# Mutating a minibinder against a DUF1488 protein

The target is a DUF1488 domain-containing protein from Betaproteobacteria, possibly a single domain of it.

Target sequence: MKIEFIGPATIAEDGGINYPAKIDGRDLICHFSYEVLEDIDPEAFLGNSLEHFAKHQLALLSIAEQKILGGHAHSSKLQIFSNDLPSGWEHEER

Starting minibinder, 65 residues: SPKKYRVFFLLTSKGLQVMNEKQAEKLPPYAELVKEAEVDAKSIQELVDKAMKLLNEVRAKLEAQ

Folding the sequences together gives this model.
Amino acid sequence: MKIEFIGPATIAEDGGINYPAKIDGRDLICHFSYEVLEDIDPEAFLGNSLEHFAKHQLALLSIAEQKILGGHAHSSKLQIFSNDLPSGWEHEER
Amino acid sequence: SPKKYRVFFLLTSKGLQVMNEKQAEKLPPYAELVKEAEVDAKSIQELVDKAMKLLNEVRAKLEAQ
Repeated sequence: MKIEFIGPATIAEDGGINYPAKIDGRDLICHFSYEVLEDIDPEAFLGNSLEHFAKHQLALLSIAEQKILGGHAHSSKLQIFSNDLPSGWEHEER
Repeated sequence: SPKKYRVFFLLTSKGLQVMNEKQAEKLPPYAELVKEAEVDAKSIQELVDKAMKLLNEVRAKLEAQ
């Protein structure tokens, strides 16, 4: 399986991020919800999803890769939600 | 000109992942640091390409054990 993260990041309708990718030449859009952007570093999130995504892009894209390898990319769109963050990433005040 | 980026490869509850230093510092002690590397990149996209290539190499080594 060949996974290519193409970009660029764009603002999605929910205020999250859409990130173009390819799996074995097939087009895929990785959608990062507004909530996962907020939850990955909530104290630093000032509402600019593009800047916030850029700061955390490696962690977020590696989460997307793990979901693709796990067989979660059956359609042209992959959803990444807050429950896709590793255990212990959430703050104690959740 | 190229910039240097420190990247960290961690085995987490969601699998093997790559992240920057700030993100790696936030994970609890249950996440296992597998590798640390320095990557030269001129752009965010070059950093992503290089980091994902390294992630696949680290994954392959772990699976060969």

The site centers on a target helix that offers nonpolar L58, A59 and L61, small polar S62 and acidic E65. It is flanked by target F5 and by the target's N83–W89 stretch.

In the starting design, the binder's second strand (Q17–M19) lies against that helix, while its T12–K14 loop and L27 and P28 meet the flanking stretch. Its second helix brings in L47, V48, A51, M52, L55 and R59.

All structures here, and all effects of mutations on binding, are computed rather than measured. Each step is compared with the parent, the best design so far.

## Step 1: Q17E and V48F

Q17E with V48F comes out far behind in the prediction. In the parent, Q17 rests against target S62 and V48 against target Q57 and L61. The variant cannot be placed reliably, so its contacts are unknown. A partly buried charge or an oversized ring could each be responsible.

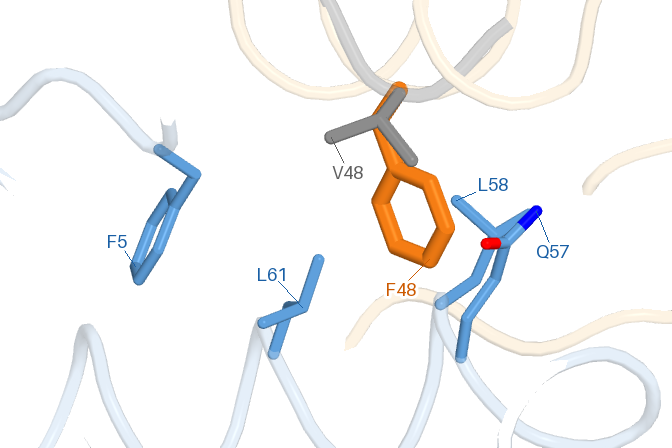
V48F laid onto the parent's pose, with the old side chain gray, the new one orange and target F5, Q57, L58 and L61 blue. Each close-up shows one of several predicted models, with close polar atoms joined by dashes; the description keeps to bonds found in a majority of the models.

## Step 2: V18L and M52Y

The calculation strongly disfavors V18L with M52Y. The parent's V18 backbone hydrogen-bonds to target A59 and S62, and M52 lies against target F5, L61 and S62. No dependable arrangement emerges for the variant. Both side chains grow, so crowding is plausible, and the starting design remains the parent.

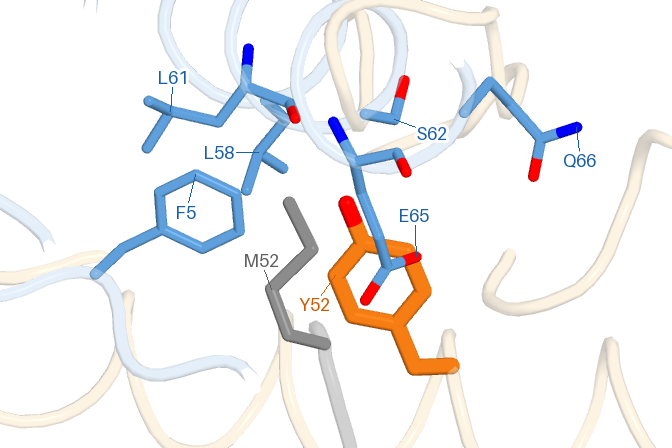
M52Y laid onto the parent's pose, among target F5, L58, L61, S62 and E65.

## Step 3: S13D and Q17M

S13D with Q17M ranks far better and becomes the parent. Where Q17 touched only target S62, M17 reaches target A59, S62, I63 and P86. A flexible, nonpolar methionine seems well suited to this largely hydrophobic space between helix and loop.

D13 keeps the serine's hydrogen bonds to target S87 and settles against target P86 and S87. Binder Y30 also meets S87, while M52 leaves target S62. This step alone cannot divide the credit between the mutations.

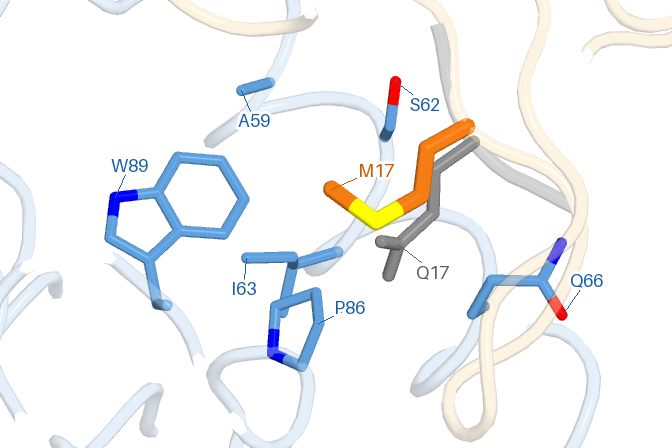
Q17M with target A59, S62, I63, P86 and W89.

## Step 4: K14W and L55Q

Together, K14W and L55Q rank far worse and are dropped. The parent's K14 hydrogen-bonds to the backbone of target N83 and runs along the residues after it, while L55 covers target S62. The variant has no trustworthy placement. Tryptophan may not fit the track of a slender lysine, or glutamine may be too polar for the helix face.

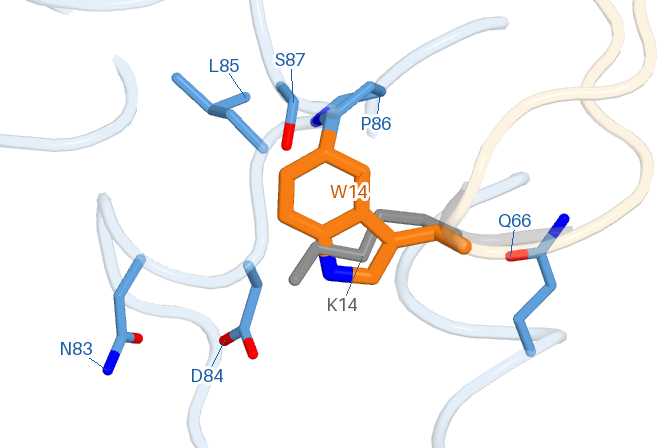
K14W beside target Q66 and N83 through S87.

## Step 5: L27I and L47F

L27I with L47F comes out behind the parent. I27 gives up the leucine's contacts with target P86 and W89, and neighboring contacts shift, with Y30 losing its hydrogen bond to target S87. F47 touches only target L58, as L47 did. The cost could lie in the rearranged loop or in a larger ring that finds no new partner.

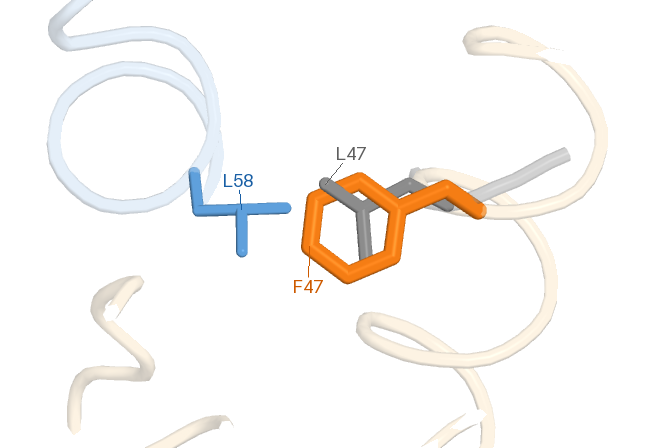
L47F next to target L58.

## Step 6: D49Y and R59S

D49Y with R59S ranks level with the parent, which stays. D49 only grazed target F5, and Y49 has no lasting partner. S59 loses the arginine's salt bridge to target E65 and its contact with target L69, and binder Q45 and L47 lose contacts too. These interactions appear to matter less than their chemistry would suggest.

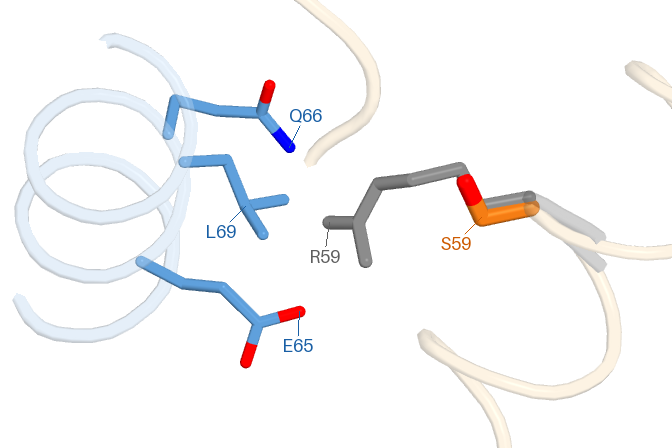
R59S near target E65, Q66 and L69.

## Step 7: I44D and N56R

The calculation favors I44D with N56R, and both are carried forward. N56 scarcely reached target E65. The longer, positively charged R56 lies along it, forms a salt bridge with it and hydrogen-bonds to the backbone of target I3. D44 stays at the rim, brushing target A54 and Q57, and Q45 loses a hydrogen bond to target Y19. The contacts make R56 the likelier contributor, though it is not tested alone.

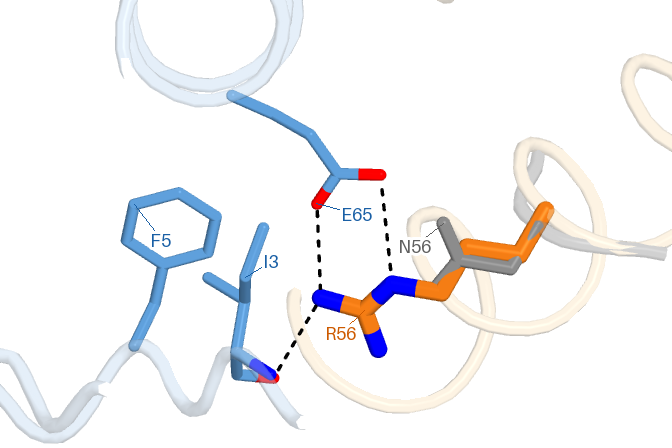
N56R with target I3, F5 and E65.

## Step 8: P28R and D40E

P28R with D40E leaves the ranking about where it was, and neither is kept. R28 loses the proline's contacts with target G88 and W89, while position 40, on the third strand, stays off the interface. Binder L27 and Y30 now meet target G88, and K22 pairs with target D41, which may compensate.

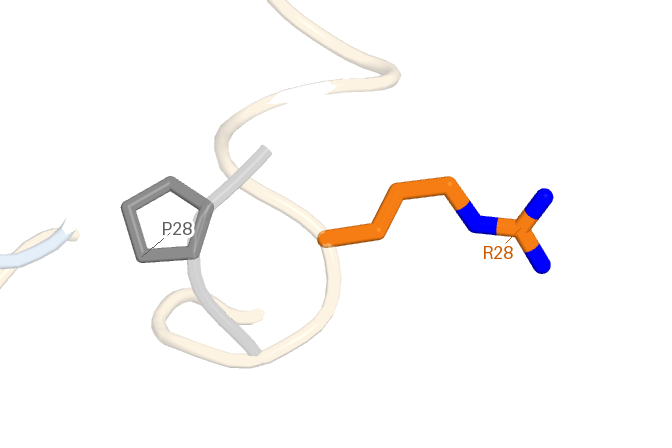
P28R with the parent laid onto the new pose and no target residue close enough to draw.

## Step 9: L16R and V18A

L16R with V18A falls far behind in the prediction. A18 keeps the backbone hydrogen bonds to target A59 and S62, and R16, like L16, only skims target S62 and Q66. The contacts do not explain so large a drop. One possibility is that a charge at position 16 disturbs the binder's own packing.

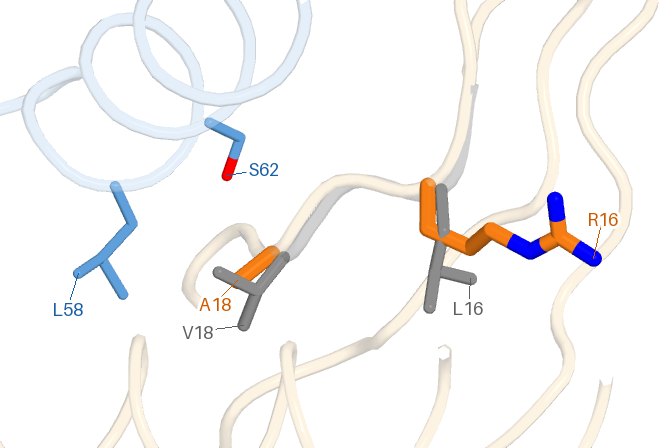
V18A and L16R near target L58 and S62.

## Step 10: V18A and L27H

Paired with L27H, V18A ranks about even with the parent, which is retained. The backbone bonds to target A59 and S62 again survive, as expected of bonds that need no side chain. L27 has no stable contact in this parent, and H27 just grazes target W89. Since alanine is tolerated here, L16R is the probable cause of the drop in step 9.

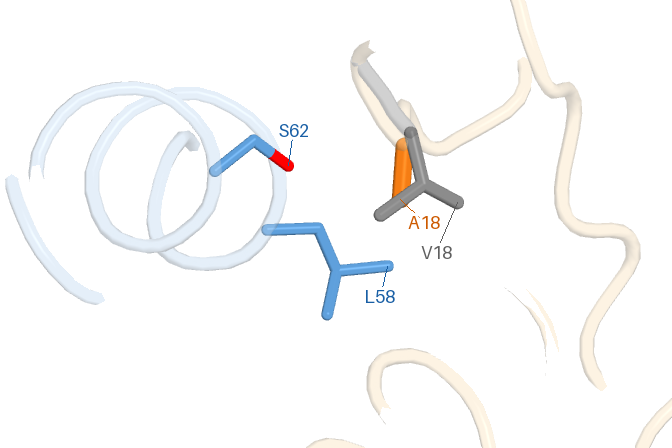
V18A beside target L58 and S62.

## Step 11: D13S and V48I

The calculation has no real preference for or against D13S with V48I, so the parent stands. S13 hydrogen-bonds to target S87 as D13 does, and I48 keeps the valine's contacts with target Q57 and L61, apparently with room for its extra carbon. Restoring serine at no evident cost suggests that Q17M supplied most of the gain in step 3.

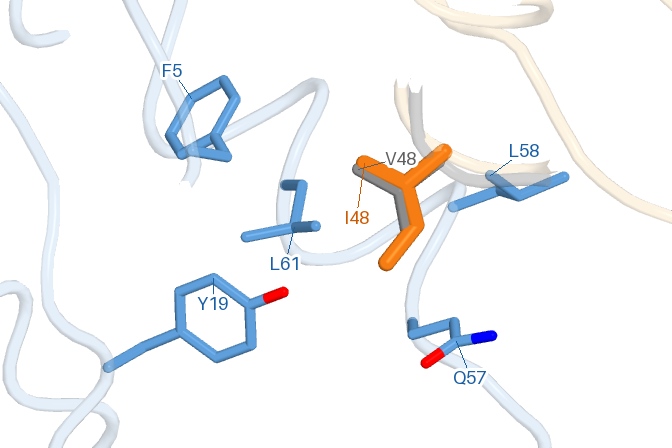
V48I among target F5, Y19, Q57, L58 and L61.

## Step 12: L27I and Y30G

L27I with Y30G comes out roughly level and is not adopted. Neither leucine nor isoleucine at 27 holds on to the target here. G30 loses the tyrosine's hydrogen bond and contact with target S87, while P29 picks up target G88. Removing the whole ring changes little, so Y30 seems dispensable.

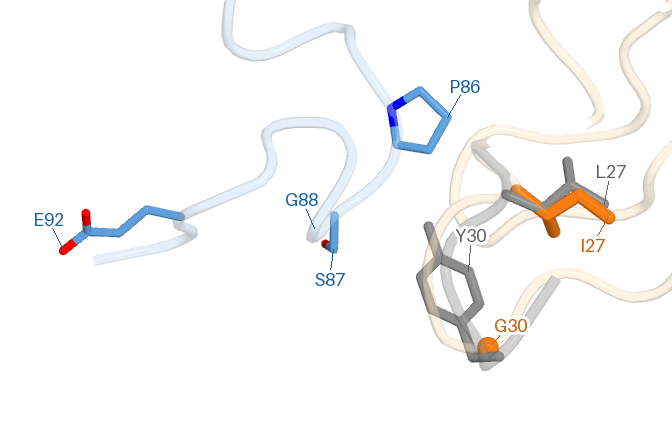
Y30G and L27I with target P86, S87, G88 and E92.

## Step 13: P28Y and R59N

With P28Y and R59N, the design ranks about the same, and the parent is unchanged. Y28 lets go of target G88 and W89, though binder L27 and Y30 move against G88. N59 loses the salt bridge to target E65 and hardly reaches target L69. As in steps 6 and 8, both positions look permissive.

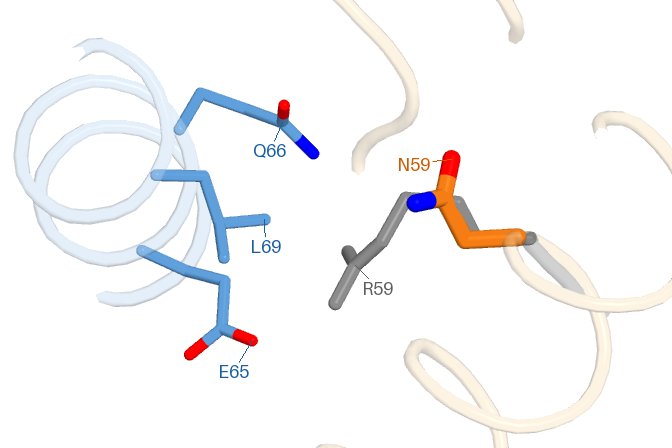
R59N beside target E65, Q66 and L69.

## Step 14: Y30Q and V48Y

Y30Q with V48Y is disfavored by the calculation. Q30 largely loses touch with target S87. Y48 trades target L61 for L58 and hydrogen-bonds to the backbone of target A54, while Q45 loses its bond to target F5. Because position 30 tolerates even glycine, V48Y is the likelier cause. Together with step 1, this suggests that an aromatic ring is too large at 48.

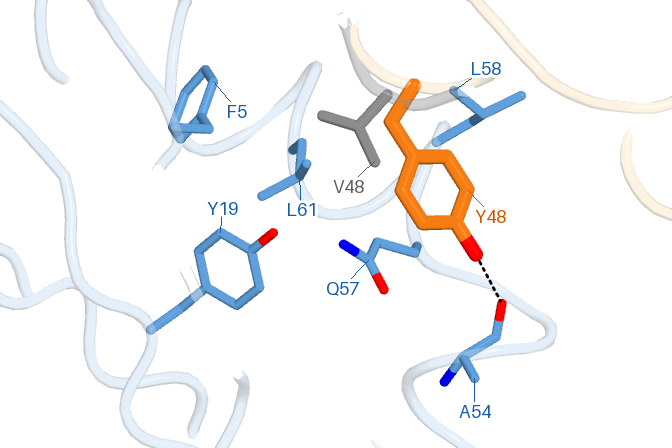
V48Y among target F5, A54, Q57, L58 and L61.

## Step 15: K14R and Y30Q

K14R with Y30Q roughly ties with the parent and is set aside. R14 keeps the lysine's hydrogen bonds to the backbone of target N83 and L85 and extends them to target D84. Either long, positive side chain seems to suit this run of backbone carbonyls. Q30 again loses target S87, now without penalty, which strengthens the case against V48Y.

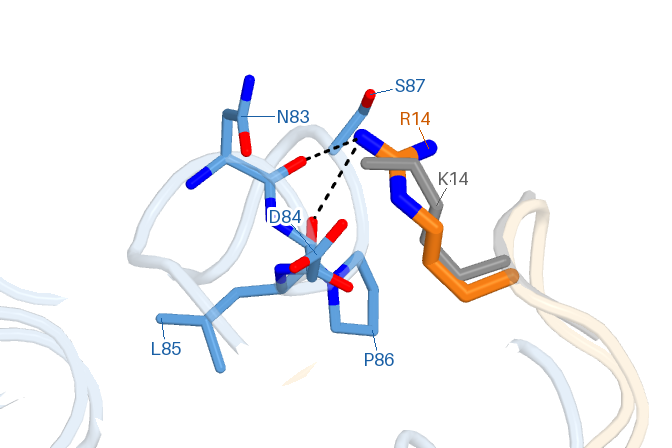
K14R along target N83, D84, L85, P86 and S87.

## Step 16: L27Y and M52Y

L27Y with M52Y ranks worse than the parent. Y27 gains contact with target P86 and W89 and a hydrogen bond to target S87. Y52 keeps the methionine's partners, target F5, L61 and E65, and adds hydrogen bonds to target L58 and S62. Meanwhile binder A51 and L55 lose their contacts, and K14 loses its bond to target L85. The new bonds may not repay the cost of fitting the tyrosines in.

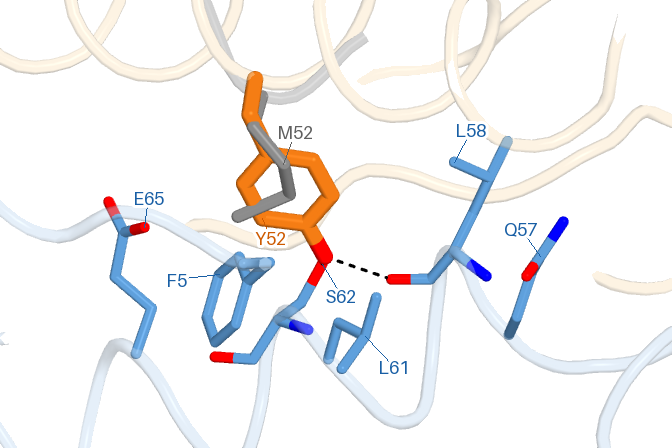
M52Y with target F5, L58, L61, S62 and E65.

## Step 17: L27N and M52F

L27N with M52F comes out on a par with the parent and does not replace it. N27 only brushes target W89. F52 touches the same target residues as Y52, without the hydrogen bonds, and A51 keeps its contact with target L58. A ring therefore seems to fit at 52. Burying the tyrosine hydroxyl may be the problem in steps 2 and 16, although the accompanying mutations differ.

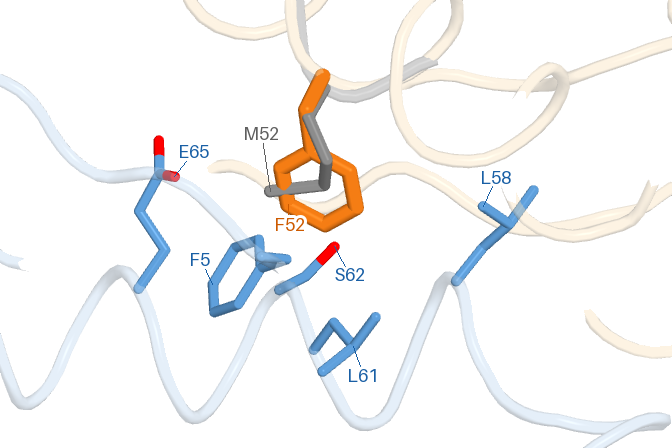
M52F with target F5, L58, L61, S62 and E65.

## Step 18: L27H and R59A

L27H with R59A is neither favored nor disfavored, and the parent is kept. Position 27 stays free of the target, and A59 loses target E65 and L69. Binder R56 lies less closely against E65 but retains its salt bridge. Once more, the prediction appears not to depend on R59.

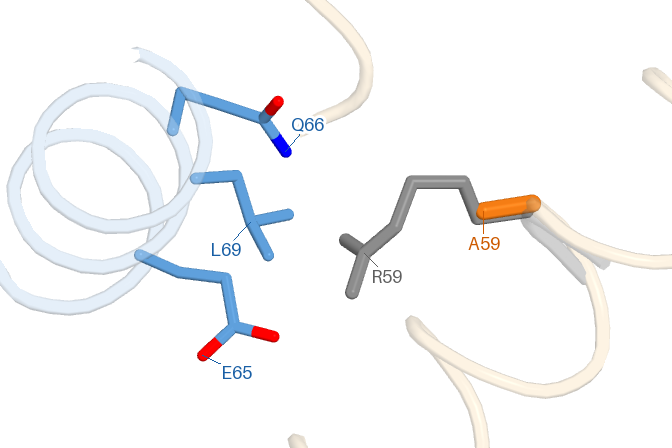
R59A near target E65, Q66 and L69.

## The final design

The best design is the parent from step 7, carrying S13D, Q17M, I44D and N56R. It ranks far better than the start, and its interface is predicted with confidence.

Final sequence: SPKKYRVFFLLTDKGLMVMNEKQAEKLPPYAELVKEAEVDAKSDQELVDKAMKLLREVRAKLEAQ

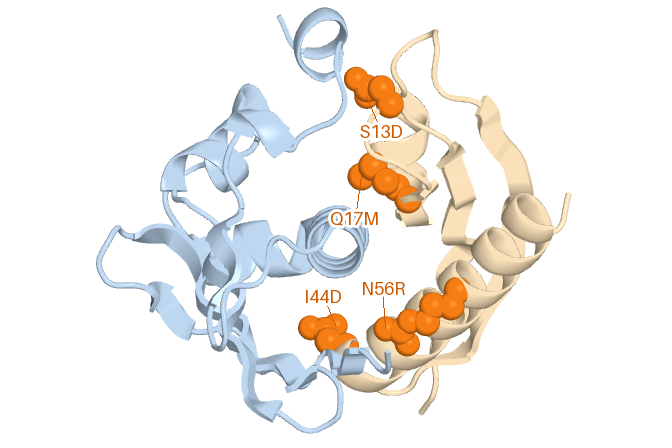
The whole final complex, with the target pale blue, the binder pale orange and the side chains that differ from the start as orange spheres.

## What this target wants from a binder

The predictions favor a strand held against the target helix by backbone hydrogen bonds from binder position 18, where valine or alanine serves. Beside it, they favor a flexible, nonpolar methionine at 17, spanning target A59, S62, I63, P86 and W89. Because the mutations come in pairs, these single-position preferences are inferences.

On the binder's second helix, the calculation prefers valine or isoleucine at 48 against target Q57 and L61, and methionine or phenylalanine at 52 against target F5 and L61. Arginine at 56, introduced with aspartate at 44, is favored and reaches target E65 and I3. In the binder's loop, serine or aspartate at 13 bonds to target S87, and lysine or arginine at 14 bonds to the target backbone around N83.

Binder positions 28, 30 and 59 accept varied replacements despite their modelled contacts. The changes to avoid, each seen only in disfavored pairs, are chiefly aromatic rings at 48, tyrosine at 52 and arginine at 16. Q17E, V18L, K14W, L55Q, L47F and L27Y are also suspect, on less direct evidence. Overall, the predictions favor well-fitted nonpolar side chains at the center and polar partners at the edges, and added contacts alone do not ensure a better rank.